Designing a minibinder against a clostridial ACT domain protein

Our target is an ACT domain-containing protein from Clostridia. The site is a face of beta strands, bordered by loops and a helix, where exposed hydrophobic side chains lie among charged ones.

The target sequence: MAIRQLSVFVENKKGSLHEITDVLAKAGLDLRSMCVADTQNFGIVRIITNDPDKAAKILTDEGHAANIREVAAFAVPDVPGGLAKALNLLETNGENIEYMYALVTSAEGKAYTVMRTDDTARTEALLAANGIEILVDANL

We start from this helical minibinder of 77 residues: MSDEEVAKILRVIMKVLPKMIKKYPKQTPEYNNVAMDFPEDMLKAIKNGESKEEMEKEVLKFLKEMYEVHLKYLASQ

Every structure and outcome here is computed, and none comes from a binding measurement. Each trial is built on, and compared with, the best design so far, which we call the reference.

1. We begin with M14→N/P39→Y/L43→D. The binder's M14 touches target A65, P39 rests on target F9 and I44, and L43 lies against target A37, D38 and F42. With these substitutions, predicted affinity falls sharply. No reliable bound arrangement emerges, plausibly because polar groups and a bulky ring disturb hydrophobic contacts.

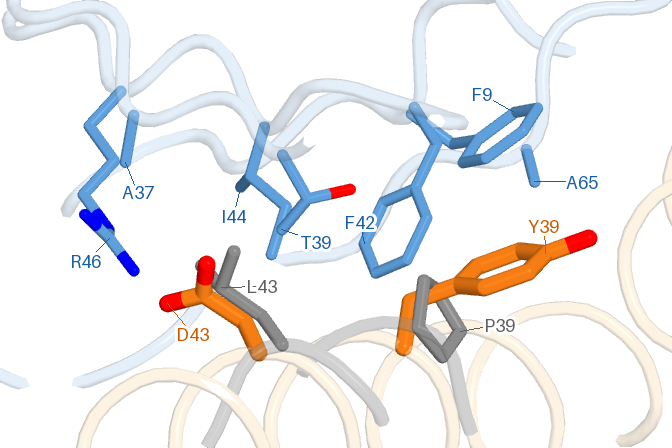
L43→D and P39→Y near target F9, F42 and I44, with old side chains gray, new ones orange and target residues blue. These views use one predicted model apiece and draw its polar contacts as dashes; the text goes by what most predictions agree on, which may be fewer bonds.

2. Next is D3→H/V6→S/M14→K. The binder's D3 hydrogen-bonds to the target loop from T39 to N41, V6 touches target F42, and M14 meets target A65. Per the model, binding moves far downward. The binder cannot be placed with confidence, and lost hydrogen bonds or lost hydrophobic surface could be responsible.

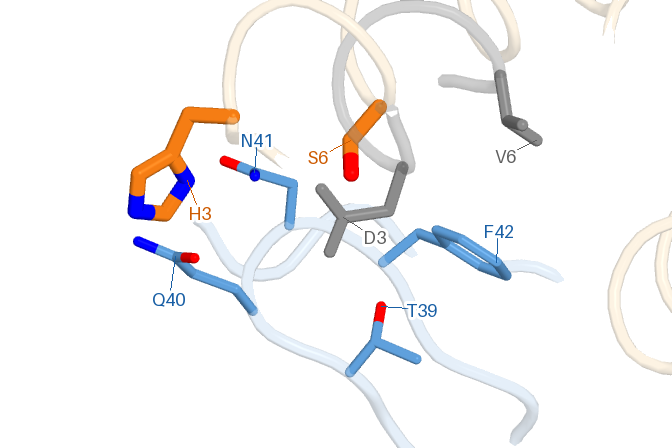
D3→H and V6→S, overlaid on the reference, beside target T39, N41 and F42.

3. In V6→I/N32→L/L43→T, the original side chains touch target F42, N67 and the A37/D38/F42 patch, respectively. Predicted binding is reduced. The binder's I6 keeps its contact and L32 finds target T60, but T43 reaches only target T39. Threonine is probably too short and polar to cover what leucine does.

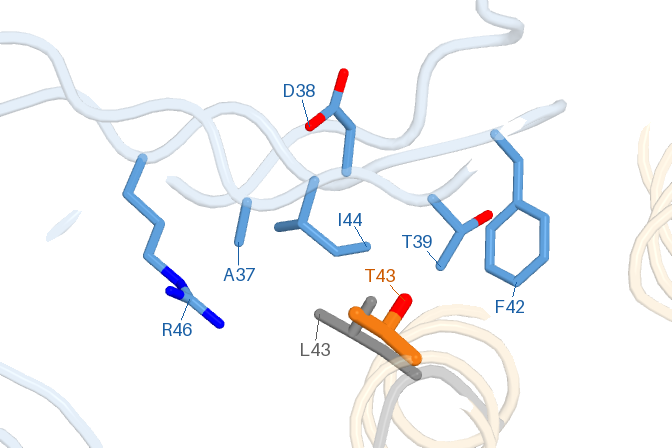
L43→T among target A37, D38, T39 and F42.

4. Now take A7→E/L10→F/L43→A. The binder's A7 grazes the surface around target F42, L10 leans on target F9, and L43 covers its patch. The change hurts predicted binding badly. There is no dependable complex to inspect, but we may be crowding the first helix while leaving a hollow beside the second.

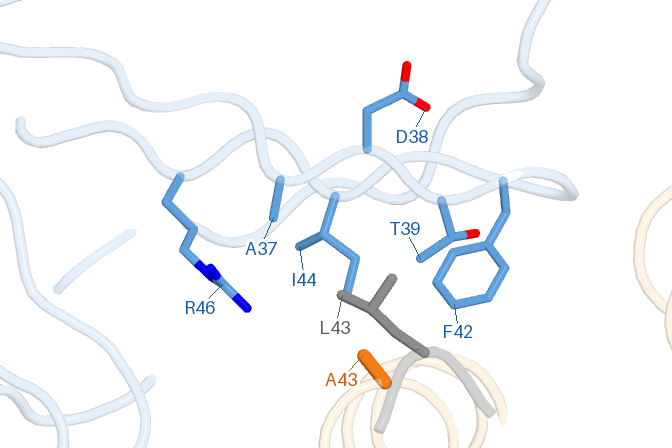
L43→A facing target A37, D38, F42 and I44.

5. D3→I/D37→A/L43→E alters the binder's hydrogen bonds to the target loop, its salt bridge to target R69, and the leucine against target F42. Modelled affinity drops steeply. The binder shifts, and its I3 and A37 make no lasting contact. Its E43 pairs with target R46, but that new salt bridge apparently cannot repay the losses.

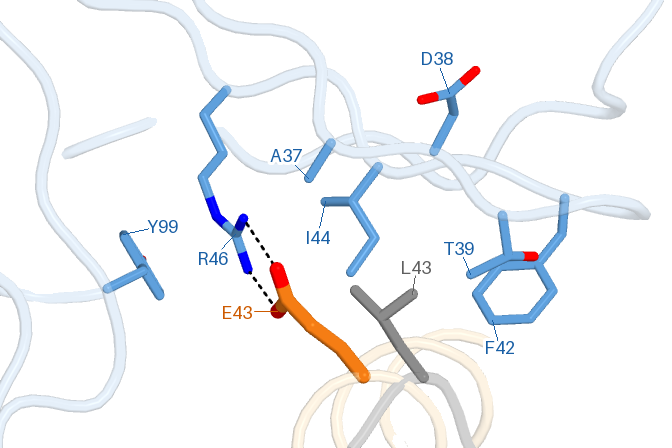
L43→E with target F42, I44 and R46.

6. We turn to L10→S/E40→M/L43→M. The binder's L10 touches target F9, E40 lies over target I44 and pairs with R46, and L43 adjoins target F42. Computed binding moves far downward. The docking is uncertain, though general chemistry suggests two costs: serine covers little of an aromatic ring, and methionine cannot form a salt bridge.

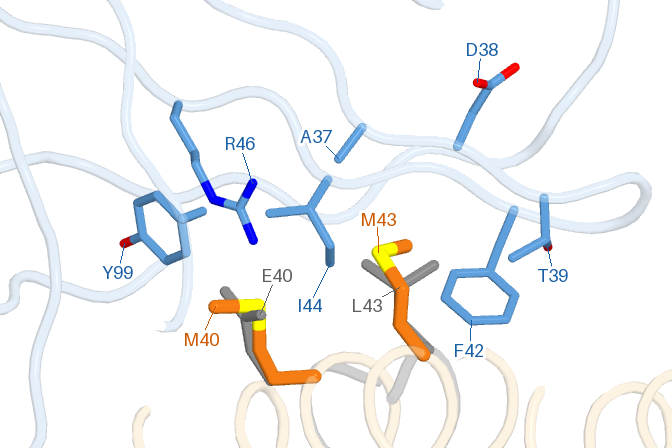
L43→M and E40→M near target F42, I44 and R46.

7. Consider R11→I/P18→I/N33→D. The binder's R11 pairs with target E11, P18 has no lasting partner, and N33 hydrogen-bonds to target N67 beside R69. Predicted binding is enhanced, and this becomes the reference. The binder's I11 touches target E11, N41 and F42, I18 reaches target F9, and D33 keeps the hydrogen bond. Its I21 and K22 also join the interface. Broader hydrophobic contact may help, as may removing a proline from a helix.

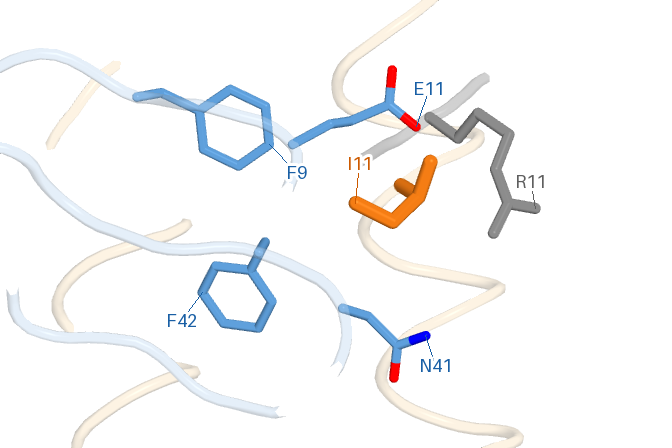
R11→I, with the earlier binder overlaid, beside target F9, E11, N41 and F42.

8. In M14→S/I18→L/M36→V, the first two binder residues now touch target F9, while M36 spans target S7 to F9, I44, and A65 to N67. The change is strongly unfavorable in the prediction. The binder's S14 and L18 disengage, and V36 no longer reaches target F9 or I44. Uncovering that phenylalanine is a likely cost.

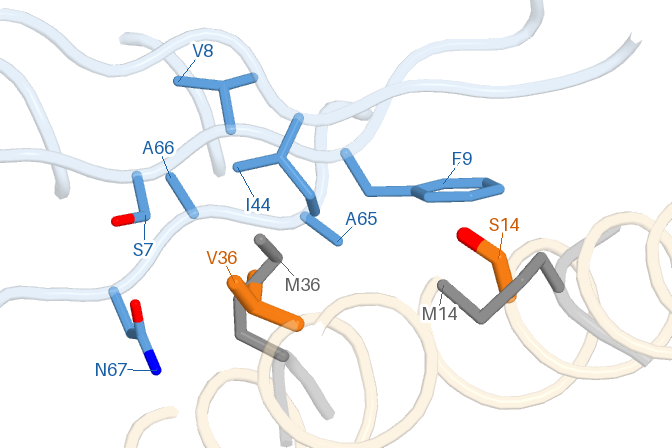
M36→V and M14→S around target F9, I44, A65 and N67.

9. Next comes L17→V/I18→M/T28→R. Of these binder residues, only I18 has a steady partner, target F9. Predicted affinity rises, and all three substitutions enter the reference. The binder's M18 extends to target H64 and A65, while R28 hydrogen-bonds to the backbone of target T60 and pairs with D61. Its D33 also gains a salt bridge to target R69, and V17 stays uninvolved. Longer side chains seem to recruit the edge of the site.

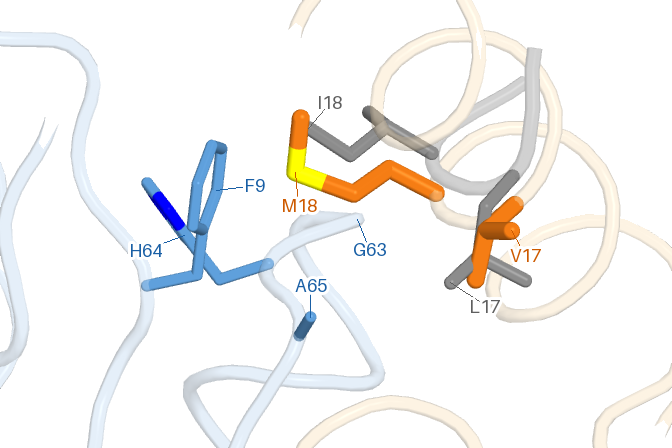
I18→M and L17→V near target F9, H64 and A65.

10. D33→E/E40→D/L43→I looks conservative. The binder's D33 engages target N67 and R69, E40 engages target I44 and R46, and L43 lies against target A37, D38 and F42. Per the model, binding declines greatly. The binder's D40 still forms salt bridges, but E33 merely brushes target N67, I43 slides toward target I44, and I46 loses contact. Shape appears to matter even when chemistry is preserved.

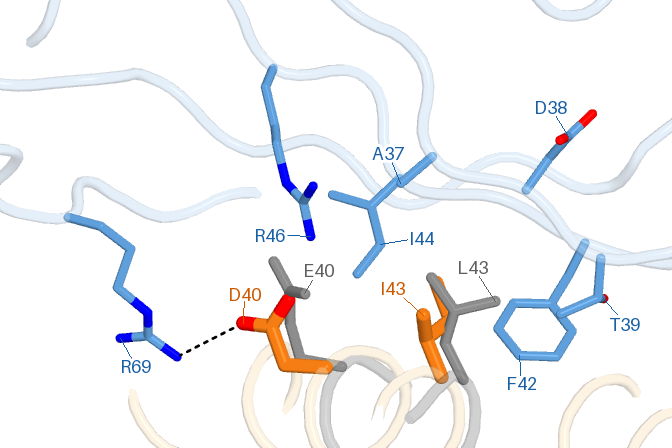
L43→I and E40→D with target F42, I44, R46 and R69.

11. Q27→V/E30→Q/V59→I involves binder positions without steady target contacts. Predicted binding is essentially unaltered, and we keep the reference. The new side chains also stay off the target, which probably explains the indifference.

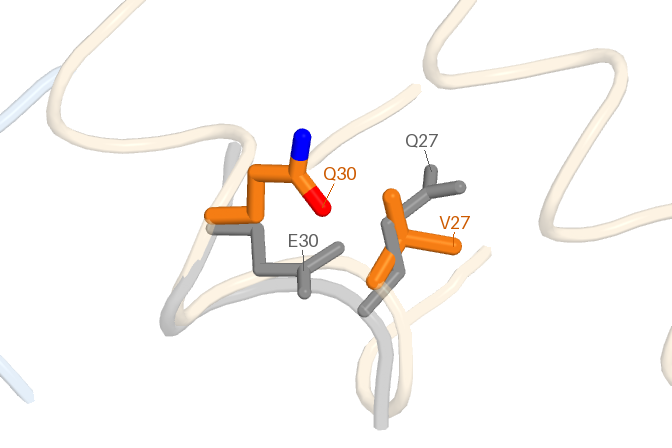
Q27→V and E30→Q, with no target residue near enough to draw.

12. Now we try L10→Q/M18→Q/R28→K. The binder's L10 touches target F9 and F42, M18 touches target F9, H64 and A65, and R28 holds target T60 and D61. The change hurts modelled binding severely. No trustworthy placement results. Amides are plausibly poor partners for this hydrophobic surface, and lysine offers fewer hydrogen bonds than arginine.

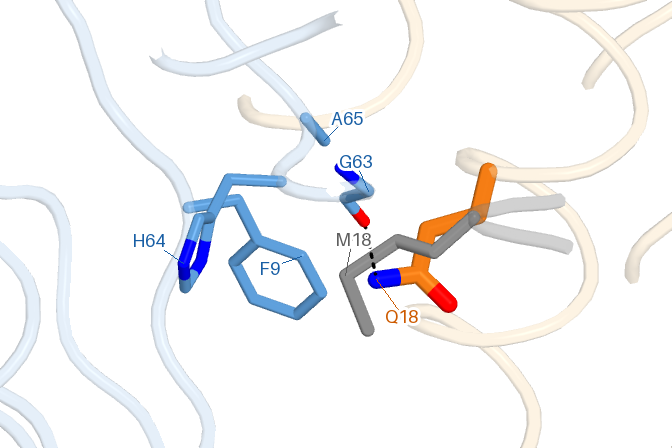
M18→Q beside target F9, H64 and A65.

13. In I21→V/N32→L/P39→A, the binder's I21 touches target T60 and A65, N32 skims target T60, A66 and N67, and P39 meets target F9 and I44. Predicted affinity rises, so we carry these forward. The binder's V21 withdraws, L32 covers target T60 and A65, and M18 moves from target F9 toward T60. Its A39 still touches target F9 and should suit a helix better than proline. N32→L also appears in trial 3, so its value may depend on its companions.

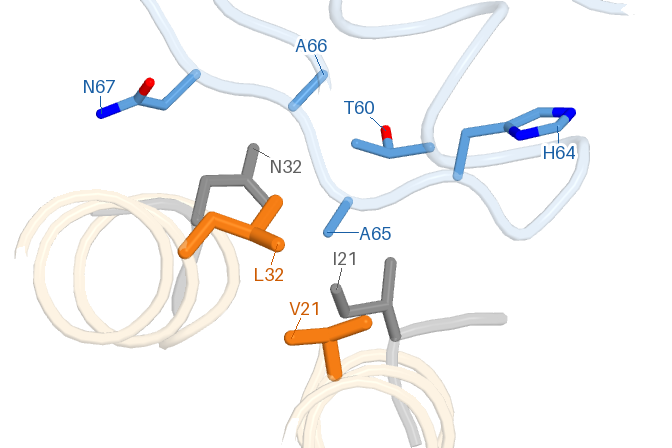
N32→L and I21→V near target T60, A65 and N67.

14. K15→E/L32→R/E40→Q changes the binder's salt bridges to target E11 and R46, along with the leucine on target T60 and A65. Computed binding moves far downward. The binder's E15 loses its partner, R32 gains hydrogen bonds but leaves target A65, and Q40 only hydrogen-bonds to target R46. These bonds seem a poor exchange for complementary charges and hydrophobic cover.

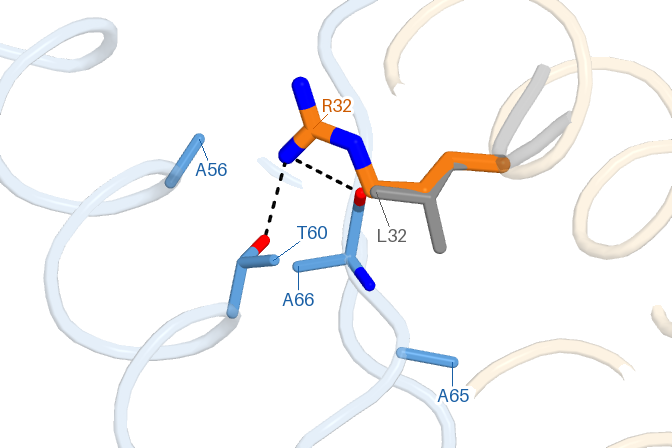
L32→R facing target A56, T60, A65 and A66.

15. In K8→L/M14→F/D37→S, the binder's K8 is free, M14 touches target F9, and D37 pairs with target R69. Predicted binding is reduced. The binder's L8 remains free, F14 adds target A65, and S37 retains only a hydrogen bond to target R69. Losing the charge pair may outweigh the added contact.

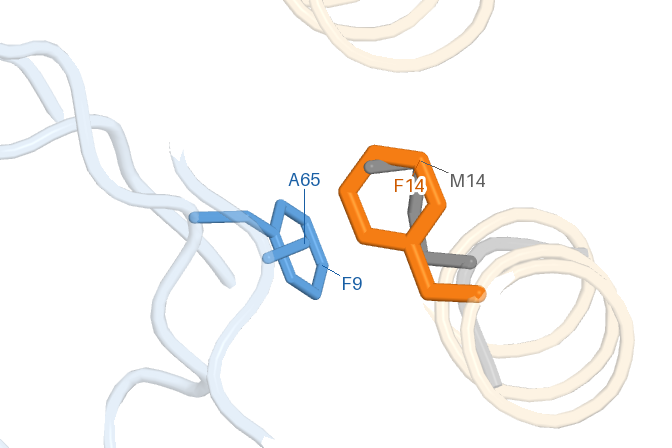
M14→F beside target F9 and A65.

16. Next is D33→N/A39→Q/I46→V. The binder's D33 engages target N67 and R69, A39 meets target F9, and I46 touches target T39 and F42. The change carries a large predicted penalty. The binder's N33 trades its salt bridge for hydrogen bonding, V46 keeps its partners, and Q39 reaches target I44 and the G43 backbone. Its K47 lets go of target D38. Glutamine may crowd the interface, though the contacts do not clearly explain so large a loss.

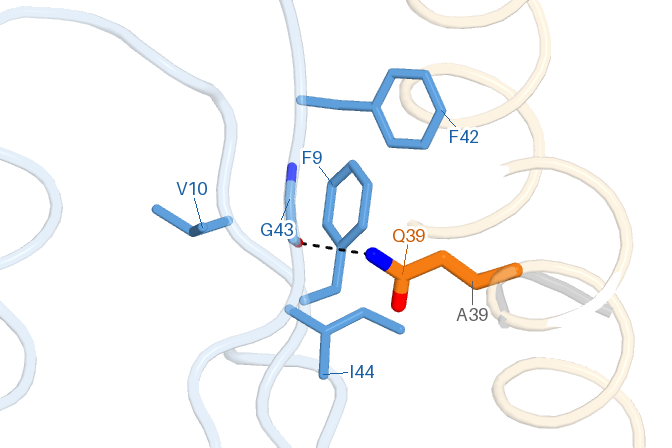
A39→Q among target F9, G43 and I44.

17. With E4→R/A7→V/D37→E, we alter a glancing contact to target N41, a close one to target N41 and F42, and a salt bridge to target R69. Modelled affinity falls. The binder's R4 is unengaged, while V7 and E37 keep their partners. However, its I11 leaves target F9 and D33 leaves target R69, suggesting that added bulk nudges neighbors away.

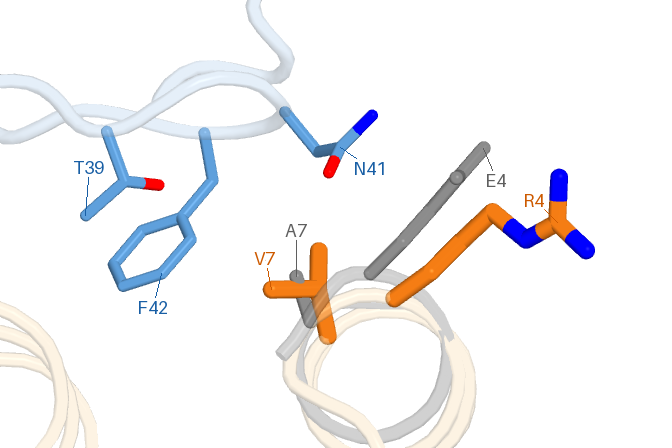
A7→V and E4→R near target T39, N41 and F42.

18. In I11→R/V17→L/D33→N, the binder's I11 touches target F9 and E11, V17 has no partner, and D33 engages target N67 and R69. Per the model, binding stays about level, and the reference stands. The binder's R11 regains its salt bridge to target E11, L17 stays free, and N33 keeps its hydrogen bond to target N67. The charge pairs gained and lost may offset each other. This also suggests that D33→N is not the main problem in trial 16.

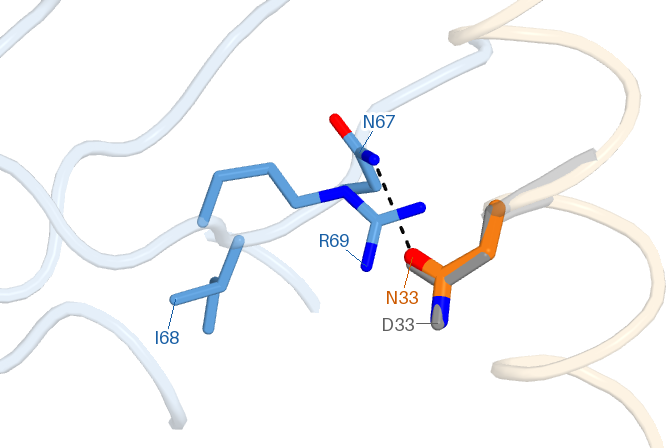
D33→N beside target N67, I68 and R69.

19. We come to A7→N/D33→A/L43→F. The binder's A7 touches target N41 and F42, D33 holds target N67 and R69, and L43 spans target A37 to T39, F42 and I44. Predicted binding is greatly reduced. The binder's N7 adds a hydrogen bond and F43 keeps leucine's partners, but A33 gives up its polar bonds. Contacts from its I11, M18 and K47 also disappear, perhaps because the larger side chains disturb the fit.

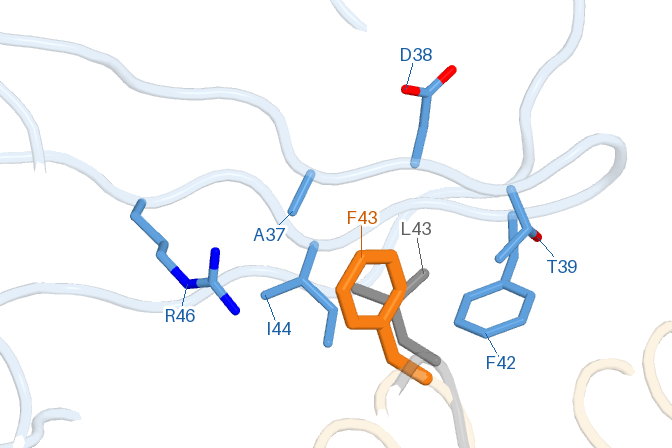
L43→F against target A37, T39, F42 and I44.

The best design overall comes from trial 13 and is predicted to bind far better than the start. It carries R11→I/L17→V/P18→M/I21→V/T28→R/N32→L/N33→D/P39→A.

Its sequence: MSDEEVAKILIVIMKVVMKMVKKYPKQRPEYLDVAMDFAEDMLKAIKNGESKEEMEKEVLKFLKEMYEVHLKYLASQ

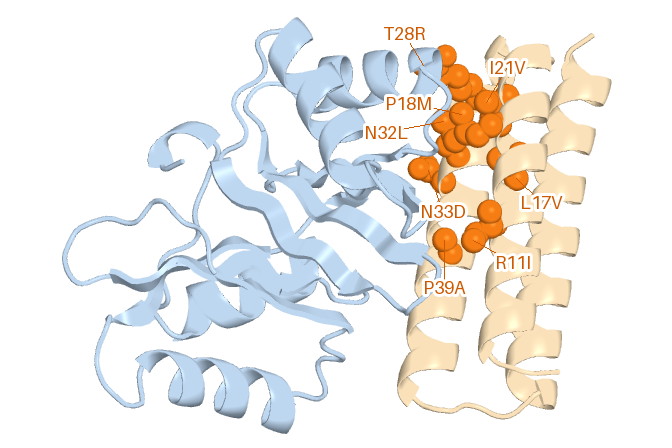
The final complex, with the target pale blue, the binder pale orange and side chains that differ from the start as orange spheres.

So what does this target want? Substitutions always came in groups, so single-position lessons remain inferences. The predictions favor hydrophobic cover over target F9, F42 and I44, supplied by the binder's L10, M14, M36, L43 and I46, with alanines at 7 and 39 where room seems limited. Every variant replacing the binder's L43 fares worse, even with another hydrophobic residue. Binder M18 and L32 extend the cover to target T60 and A65.

Around that center, the predictions favor complementary charges: binder K15 for target E11, R28 for target D61, D37 for target R69, and E40 for target R46. Binder position 33 suits a short aspartate or asparagine that can hydrogen-bond to target N67, and position 11 appears to accept isoleucine or arginine. The models argue against polar groups in the hydrophobic center, extra bulk at the small positions, and giving up established salt bridges without compensation.